A lone arginine stands among the acidic and nonpolar side chains of a helical site on our target, a chemotaxis protein from Weissella, or possibly one domain of it.

Target sequence: MPKKKFITMQQYSVLLGGDIEAIEEAGNHVAPYFEKLDEAIKANRISELSDQEFLEIATEFENTVEVYQDVVEKLNRMSAPVRFIGAHKNIQQLFTAYTSATKMMADSLDTKTKQVELTAFKQSEKDQDVYLDKFFAQVRRIFTMGTK

The binder starts as this 125-residue nanobody: QVQLVESGGGVVQPGRSLRLSCAASGSTSNINIMGWYRQAPGKQRELVASINLVIGKPNYADSVKGRFTISRDNSKNTMYLQMNSLKPEDTAVYYCYANKRLSRFGISAESYDYWGQGTQVTVSS

Computed backbone of the complex, before any changes:
């Protein structure tokens, strides 16, 4: 098998930057679907969502999980500059945990009964916040240090 | 809550330069995008420039590419817009903007779009 080549910070920045943009785009796309469901949950009015609306929300959550799983795979395949090998492993682990939390949220929706398992939904929400915040903080540090 | 305070606006002749500043304070840890919008009289507010604070990548409206540069001083929580080769059509109120939409599905406990008070830029002979 060919040996892994060293990767420059410039090459790494392009690849990682593309992954970040994909994460941001997917999150921005699904956000209004999440907002609609969250509002219904808070108002105790999930039953007032149409079957079509609930199915759309669940579908968009699952589509987002697929995008995030693709990003996890890209992060796992990427080489990192020597000075960022540890930081890159950390963002792999954080985003994997975030993706797992996102899947837990998606799995909390039952489209056959139009119900949400609220314990899993609320736990997944907390886990998403923690892991994504840490992920972006570490990515920001990589880009800040890498441009010096 | 996030507070945004602009400065640096004024009246200048065509072809001249201005530098706008925006200082951010408050709960700024989850701001992922900052930028500048402008609104000319009788027009809709439009994006001028933004910067992704996670990756440091700027984005520019076509009408300002090559003339305007957005930058950030991370140590001072301040964003800048360097506006070169100013034209009369750049006359507008310029608003600093910040967004927290990326902390989870684009949503935090605080929504979200934050706006400064605006600073007037006038380009005229």
């Amino acid at each position: 098998m060919p040996k892994k080549k060293f990767i420059t910070m410039q090459q790494y920045s392009v690849l990682l930057g593309g992954d970040i943009e994909a994460i941001e785009e997917a999150g921005n796309h699904v956000a209004p679907y999440f907002e609609k469901l969250d509002e219904a949950i808070k108002a105790n009015r999930i039953s007032e969502l149409s079957d079509q609306e609930f199915l759309e929300i669940a579908t968009e959550f699952e589509n987002t999980v697929e995008v995030y799983q693709d990003v996890v795979e890209k992060l796992n395949r990427m080489s990192a500059p020597v000075r960022f090998i540890g930081a890159h492993k950390n963002i792999q682990q954080l985003f994997t945990a975030y993706t797992s939390a996102t899947k837990m949220m998606a799995d909390s929706l039952d489209t056959k009964t139009k119900q949400v398992e609220l314990t899993a939904f609320k736990q997944s929400e907390k886990d998403q916040d923690v892991y994504l915040d840490k992920f972006f903080a570490q990515v920001r540090r990589i880009f800040t240090m890498g441009t010096k | 809550q996030v507070q945004l305070v602009e400065s640096g606006g004024g009246v200048v002749q065509p072809g001249r330069s201005l530098r706008l500043s925006c200082a951010a304070s408050g709960s700024t840890s989850n701001i992922n995008i900052m930028g500048w919008y402008r609104q000319a009289p009788g027009k809709q507010r439009e994006l001028v420039a933004s910067i992704n604070l996670v990756i440091g990548k700027p984005n520019y409206a076509d009408s300002v590419k090559g003339r305007f540069t957005i930058s950030r001083d991370n140590s001072k929580n301040t964003m800048y817009l360097q506006m070169n080769s100013l034209k009369p059509e750049d006359t507008a109120v310029y608003y600093c903007y910040a967004n927290k939409r990326l902390s989870r599905f684009g949503i935090s406990a605080e929504s979200y779009d934050y706006w400064g008070q605006g600073t007037q830029v006038t380009v005229s002979s």

All structures and binding effects described here are computed predictions rather than measurements. Numbering runs sequentially along each chain, without an antibody numbering scheme. Each step makes substitutions in the binder and is compared with the working design, the best one so far.

Q: What does N32->M/F105->T/I107->M, spanning CDR1 and CDR3, do to the starting design?

A: It is predicted to be harmless but no improvement, so it is dropped. The pose shifts, and T105 leaves the phenylalanine's pocket to rest on target E125. M107, formerly a marginal isoleucine, takes over target V30, F34, T102 and M105 and reaches F61, plausibly compensating. Binder M32 trades a hydrogen bond to the lone arginine, target R140, for packing on F136.

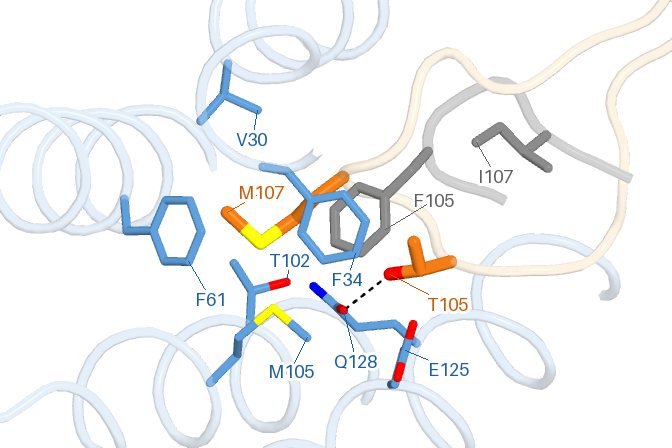
F105->T/I107->M near target V30, F34, M105 and E125, with the old binder laid onto the new pose, old side chains gray, new ones orange and target residues blue. Each close-up shows one of several predicted models, with close polar atoms joined by dashes; the text follows the consensus of the predictions, so the two can differ.

Q: How does S29->I/V54->F/I107->H fare?

A: It is predicted to diminish binding sharply and is rejected. Binder V54, in CDR2, packs against target I20, F136 and V139, while S29 and I107 only graze the surface. A phenyl ring may crowd the valine's space, but with three changes and no reliable pose, we cannot assign blame.

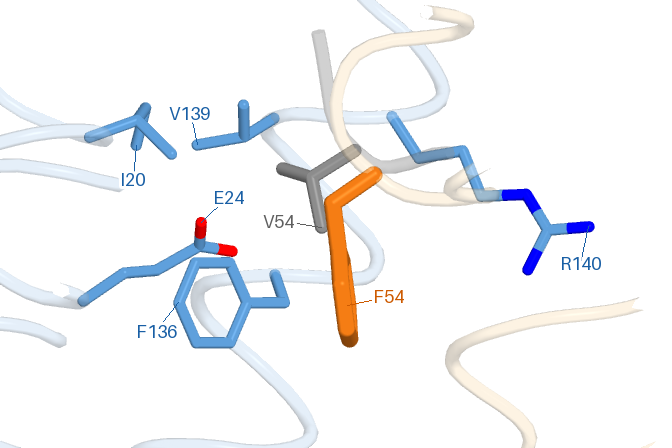
V54->F with target I20, F136 and V139.

Q: What about F105->E alone?

A: This is predicted to be harmful, and the phenylalanine stays. Its ring lies against target V30, F34, T102, M105 and Q128. The variant cannot be placed with confidence, probably because a charged carboxylate is a poor substitute in a largely nonpolar pocket.

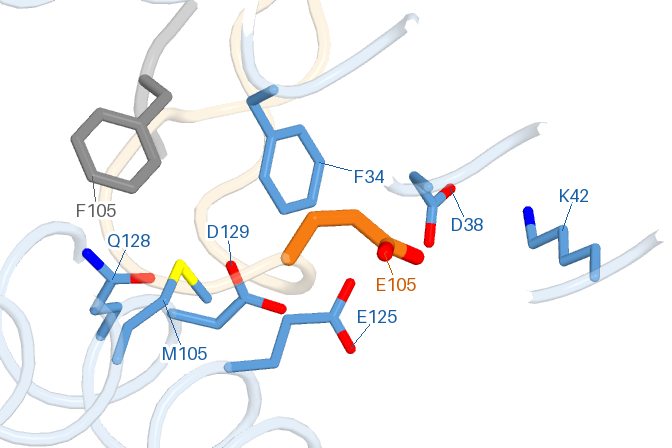
F105->E laid onto the earlier pose, near target F34, M105 and Q128.

Q: Suppose CDR3 receives R104->M/F105->L/I107->L?

A: The trio is predicted to diminish binding and is set aside. Methionine cannot form the salt bridges from binder R104 to target E125 and D129, and leucine offers the pocket less surface than phenylalanine. Either could matter, but the pose is too uncertain to tell.

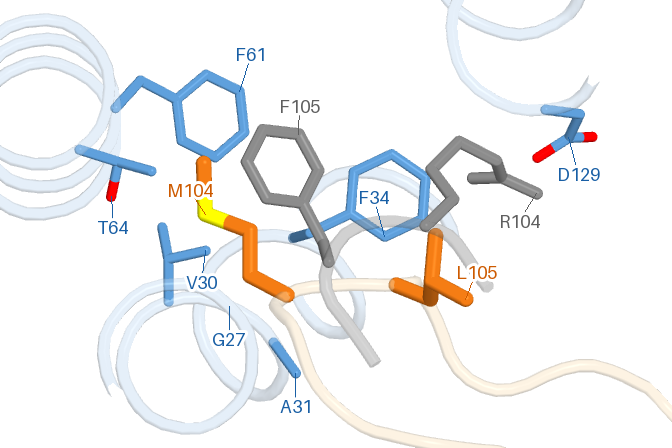
R104->M/F105->L laid onto the earlier pose, near target V30, F34 and D129.

Q: What happens with R101->K/F105->Y?

A: The pair is predicted to be harmful, so the working design stands. Binder R101 only brushes target N28, and lysine retains its charge. Tyrosine's hydroxyl might be awkward in the pocket, although that is a guess, with two changes and no dependable pose.

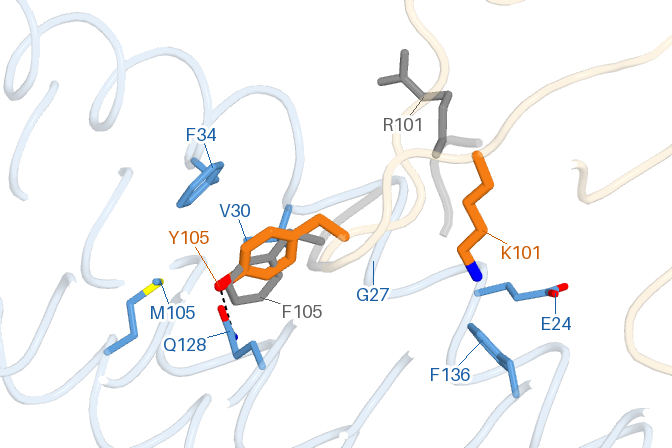
R101->K/F105->Y with target E24, V30, F34 and M105.

Q: Where does N52->R/R104->K/I107->F lead?

A: It too is predicted to diminish binding and is discarded. Binder N52, in CDR2, hydrogen-bonds to target E24, and the longer arginine may not fit there. Lysine may bridge target E125 and D129 less well than R104 does. No trustworthy pose emerges to separate these effects from the added bulk at 107.

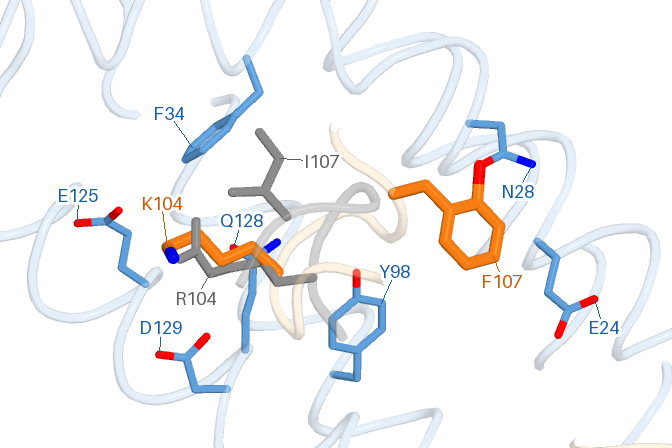
R104->K/I107->F with target F34, Y98, E125 and D129.

Q: What follows from V54->S?

A: Serine is predicted to be harmful, and valine is retained. The new pose is unresolved, but a small polar side chain would likely cover target I20, F136 and V139 poorly. This single substitution suggests that nonpolar packing matters here.

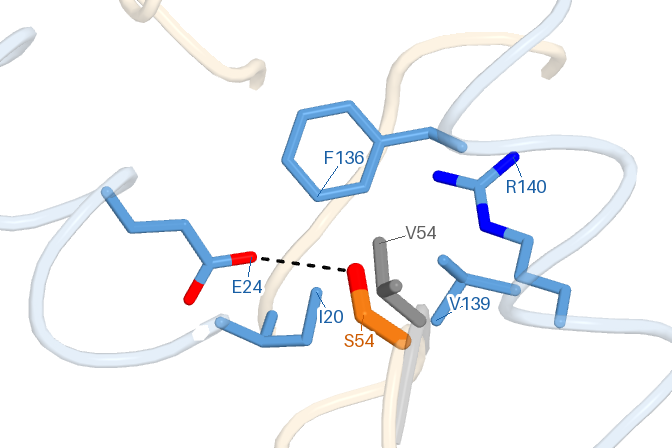
V54->S with target I20, F136 and V139.

Q: Two positions along CDR2, what does G56->L do?

A: It is predicted to boost binding and gives a new working design. Glycine has no steady contact, whereas leucine lightly touches target F143 and T147.

The pose also shifts. The backbone of binder I31 hydrogen-bonds to target R140, and binder R101 bridges to target D129. Meanwhile, binder R104 loses both salt bridges, V54 leaves target I20, and R72 approaches the like-charged target R140. The benefit may therefore reflect the overall repositioning as well as the added nonpolar contact.

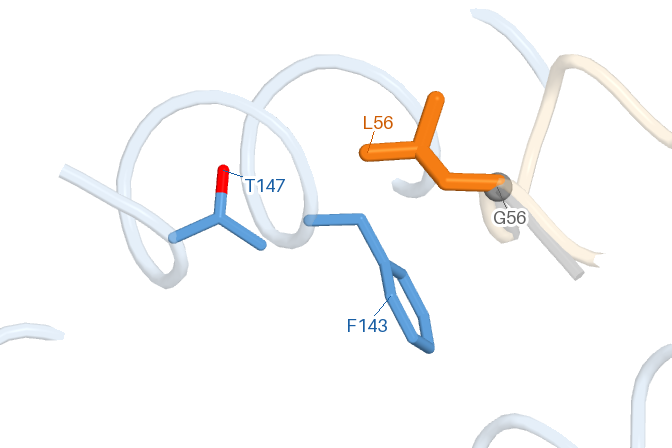
G56->L with target F143 and T147.

Q: With L56 in place, what comes of N30->R/I33->Y in CDR1?

A: The pair is predicted to leave binding about the same and is not kept. Binder R30 turns a faint contact with target D133 into a salt bridge, while Y33 has no steady partner. Binder I31's hydrogen bond and R101's bridge to target D129 disappear, perhaps cancelling the gain.

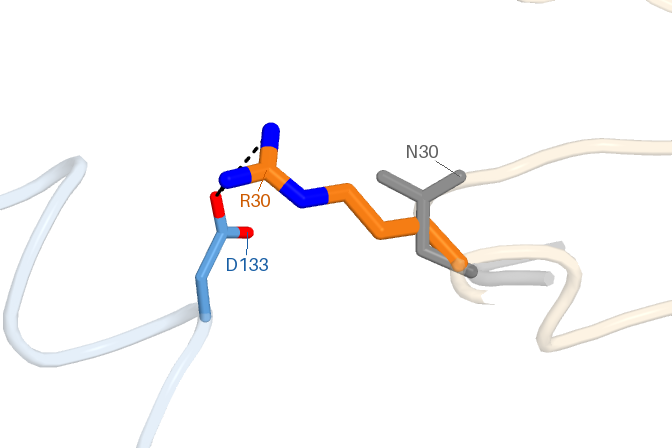
N30->R with target D133.

Q: How about K57->S/S103->M/I107->E?

A: This combination is predicted to be harmful and is rejected. Serine gives up binder K57's packing and salt bridge with target E21. Binder position 103 trades packing on target F136 for glancing contacts with Q128 and L132, and E107 sits near the acidic target E125 and D129. Lost attraction and added repulsion are both plausible causes.

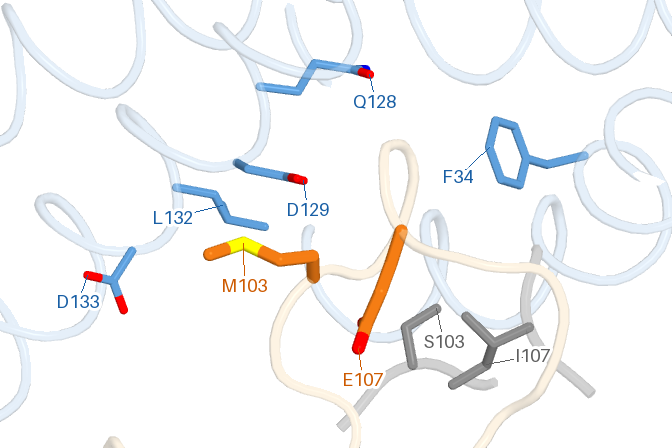
S103->M/I107->E near target F34, Q128, D129 and L132, with the old binder laid onto the new pose.

Q: What if we make N30->R/I33->Y/N99->L?

A: Together these are predicted to be helpful, and all three enter the working design. Binder R30 now bridges both target D129 and D133, a good charge match. Since the pair alone made no headway, N99->L makes the difference in this setting. Yet neither asparagine nor leucine at 99 steadily touches the target, so the effect may be indirect, perhaps through the shape of CDR3.

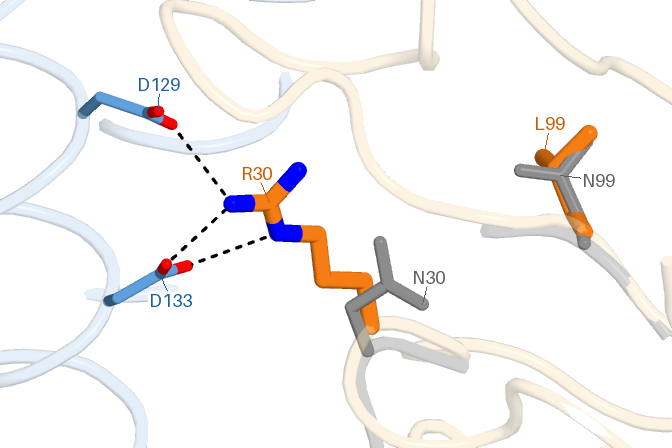
N30->R/N99->L with target D129 and D133, the old binder laid onto the new pose.

Q: Back in CDR2, what is the effect of I55->A?

A: It is predicted to diminish binding severely, so isoleucine remains. Binder I55 packs across target G17, I20, E21 and F143. Alanine's methyl group presumably cannot span that patch, and the variant has no convincing pose.

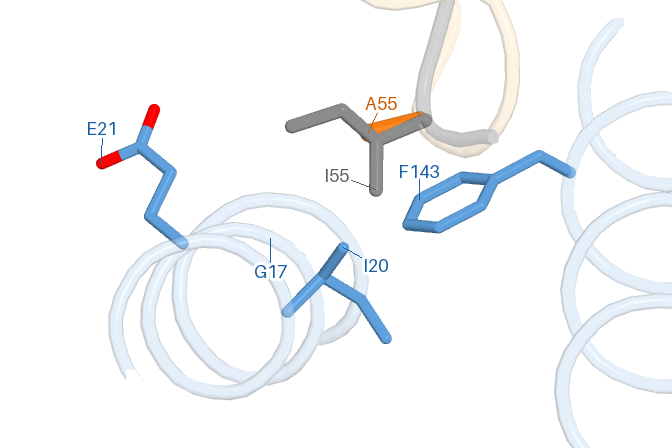
I55->A with target G17, I20, E21 and F143.

Q: And I55->V/R101->I/G106->R?

A: This set is predicted to be very harmful and is dropped. Valine shortens the side chain at 55, and isoleucine cannot keep binder R101's present salt bridge with target D133. Arginine adds bulk where binder G106 skims target G27 and N28. The pose is unreliable, and any of the three could be responsible.

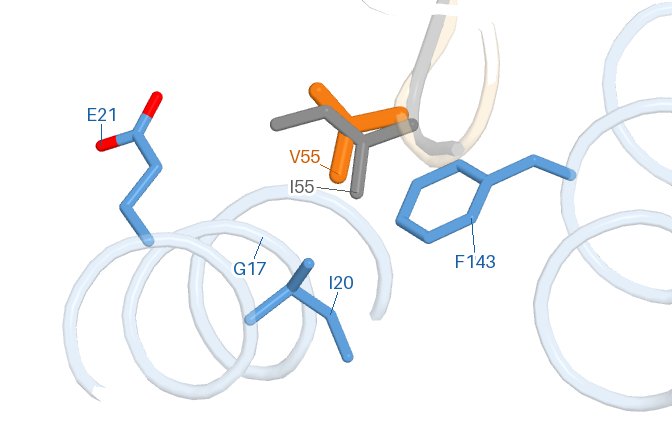
I55->V with target G17, I20, E21 and F143.

Q: What does N32->L/S103->P bring?

A: The pair is predicted to boost binding and is carried forward. Binder L32 exchanges the hydrogen bond to target R140 for packing on E24. P103 rests on target D129, where serine by now has no steady contact.

Elsewhere, binder L102 and S108 gain packing on target E35 and P32, respectively, and F105's backbone hydrogen-bonds to target Y98. Proline may steady CDR3, but neither substitution is tested alone.

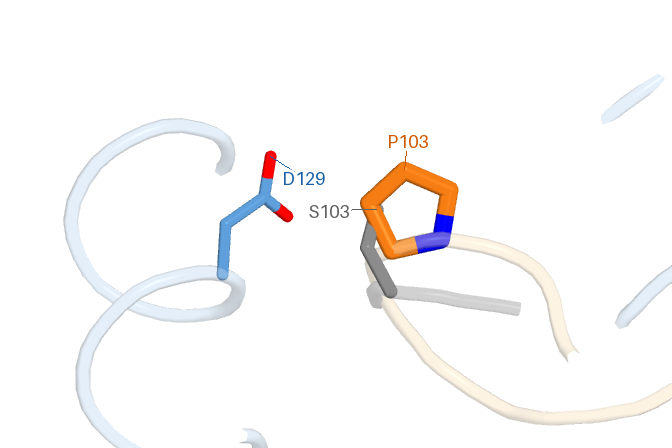
S103->P with target D129.

Q: What do we get from I107->V/E110->G?

A: These are predicted to be harmless, with no clear gain, and are not adopted. Binder position 107 keeps its backbone hydrogen bond to target N28, which needs no particular side chain. Glycine removes a faint contact with target E35. Binder Y33 gains a hydrogen bond to target N28, while S108 loses its packing on target P32.

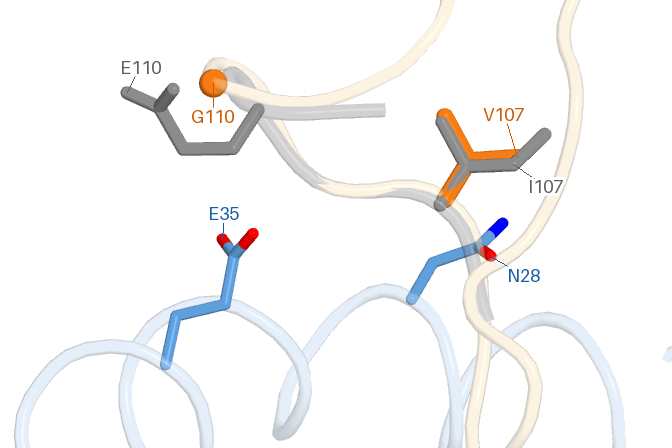
I107->V/E110->G with target N28 and E35.

The best design overall carries N30->R/N32->L/I33->Y/G56->L/N99->L/S103->P. It has a confidently modelled interface and is predicted to bind far better than the start.

Final sequence: QVQLVESGGGVVQPGRSLRLSCAASGSTSRILYMGWYRQAPGKQRELVASINLVILKPNYADSVKGRFTISRDNSKNTMYLQMNSLKPEDTAVYYCYALKRLPRFGISAESYDYWGQGTQVTVSS

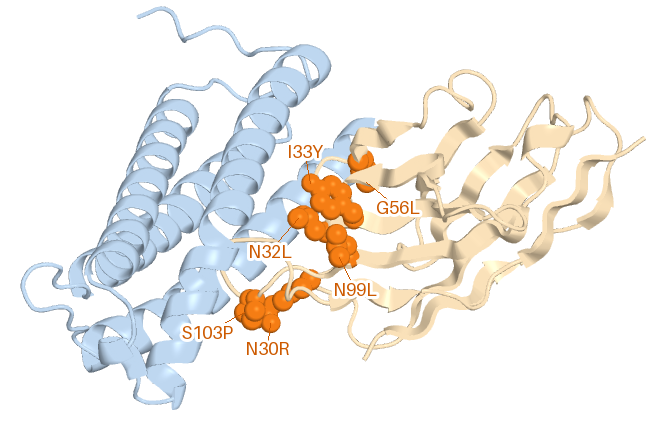
The whole final complex, with the target pale blue, the binder pale orange and side chains that differ from the start as orange spheres.

What does this target want? The predictions favor two nonpolar anchors. In CDR2, binder V54, I55 and L56 cover target I20, F136, V139 and F143 with branched side chains. In CDR3, binder F105 fills the pocket at target V30, F34, T102 and M105. Its replacement is tolerated only in the variant where a methionine at 107 moves in.

Around these anchors, the predictions favor positive charges facing the target's acids: binder K57 at E21, R30 and R101 at D133, and R104, bridging again in the final design, at E125 and D129. Binder N52 supplies a hydrogen bond to target E24. Leucine at 99, and leucine at 32 paired with proline at 103, are also favored.

The clearest things to avoid are alanine at binder position 55, serine at 54 and glutamate at 105. Removing the binder's basic residues also looks risky, though that evidence comes only from combined substitutions.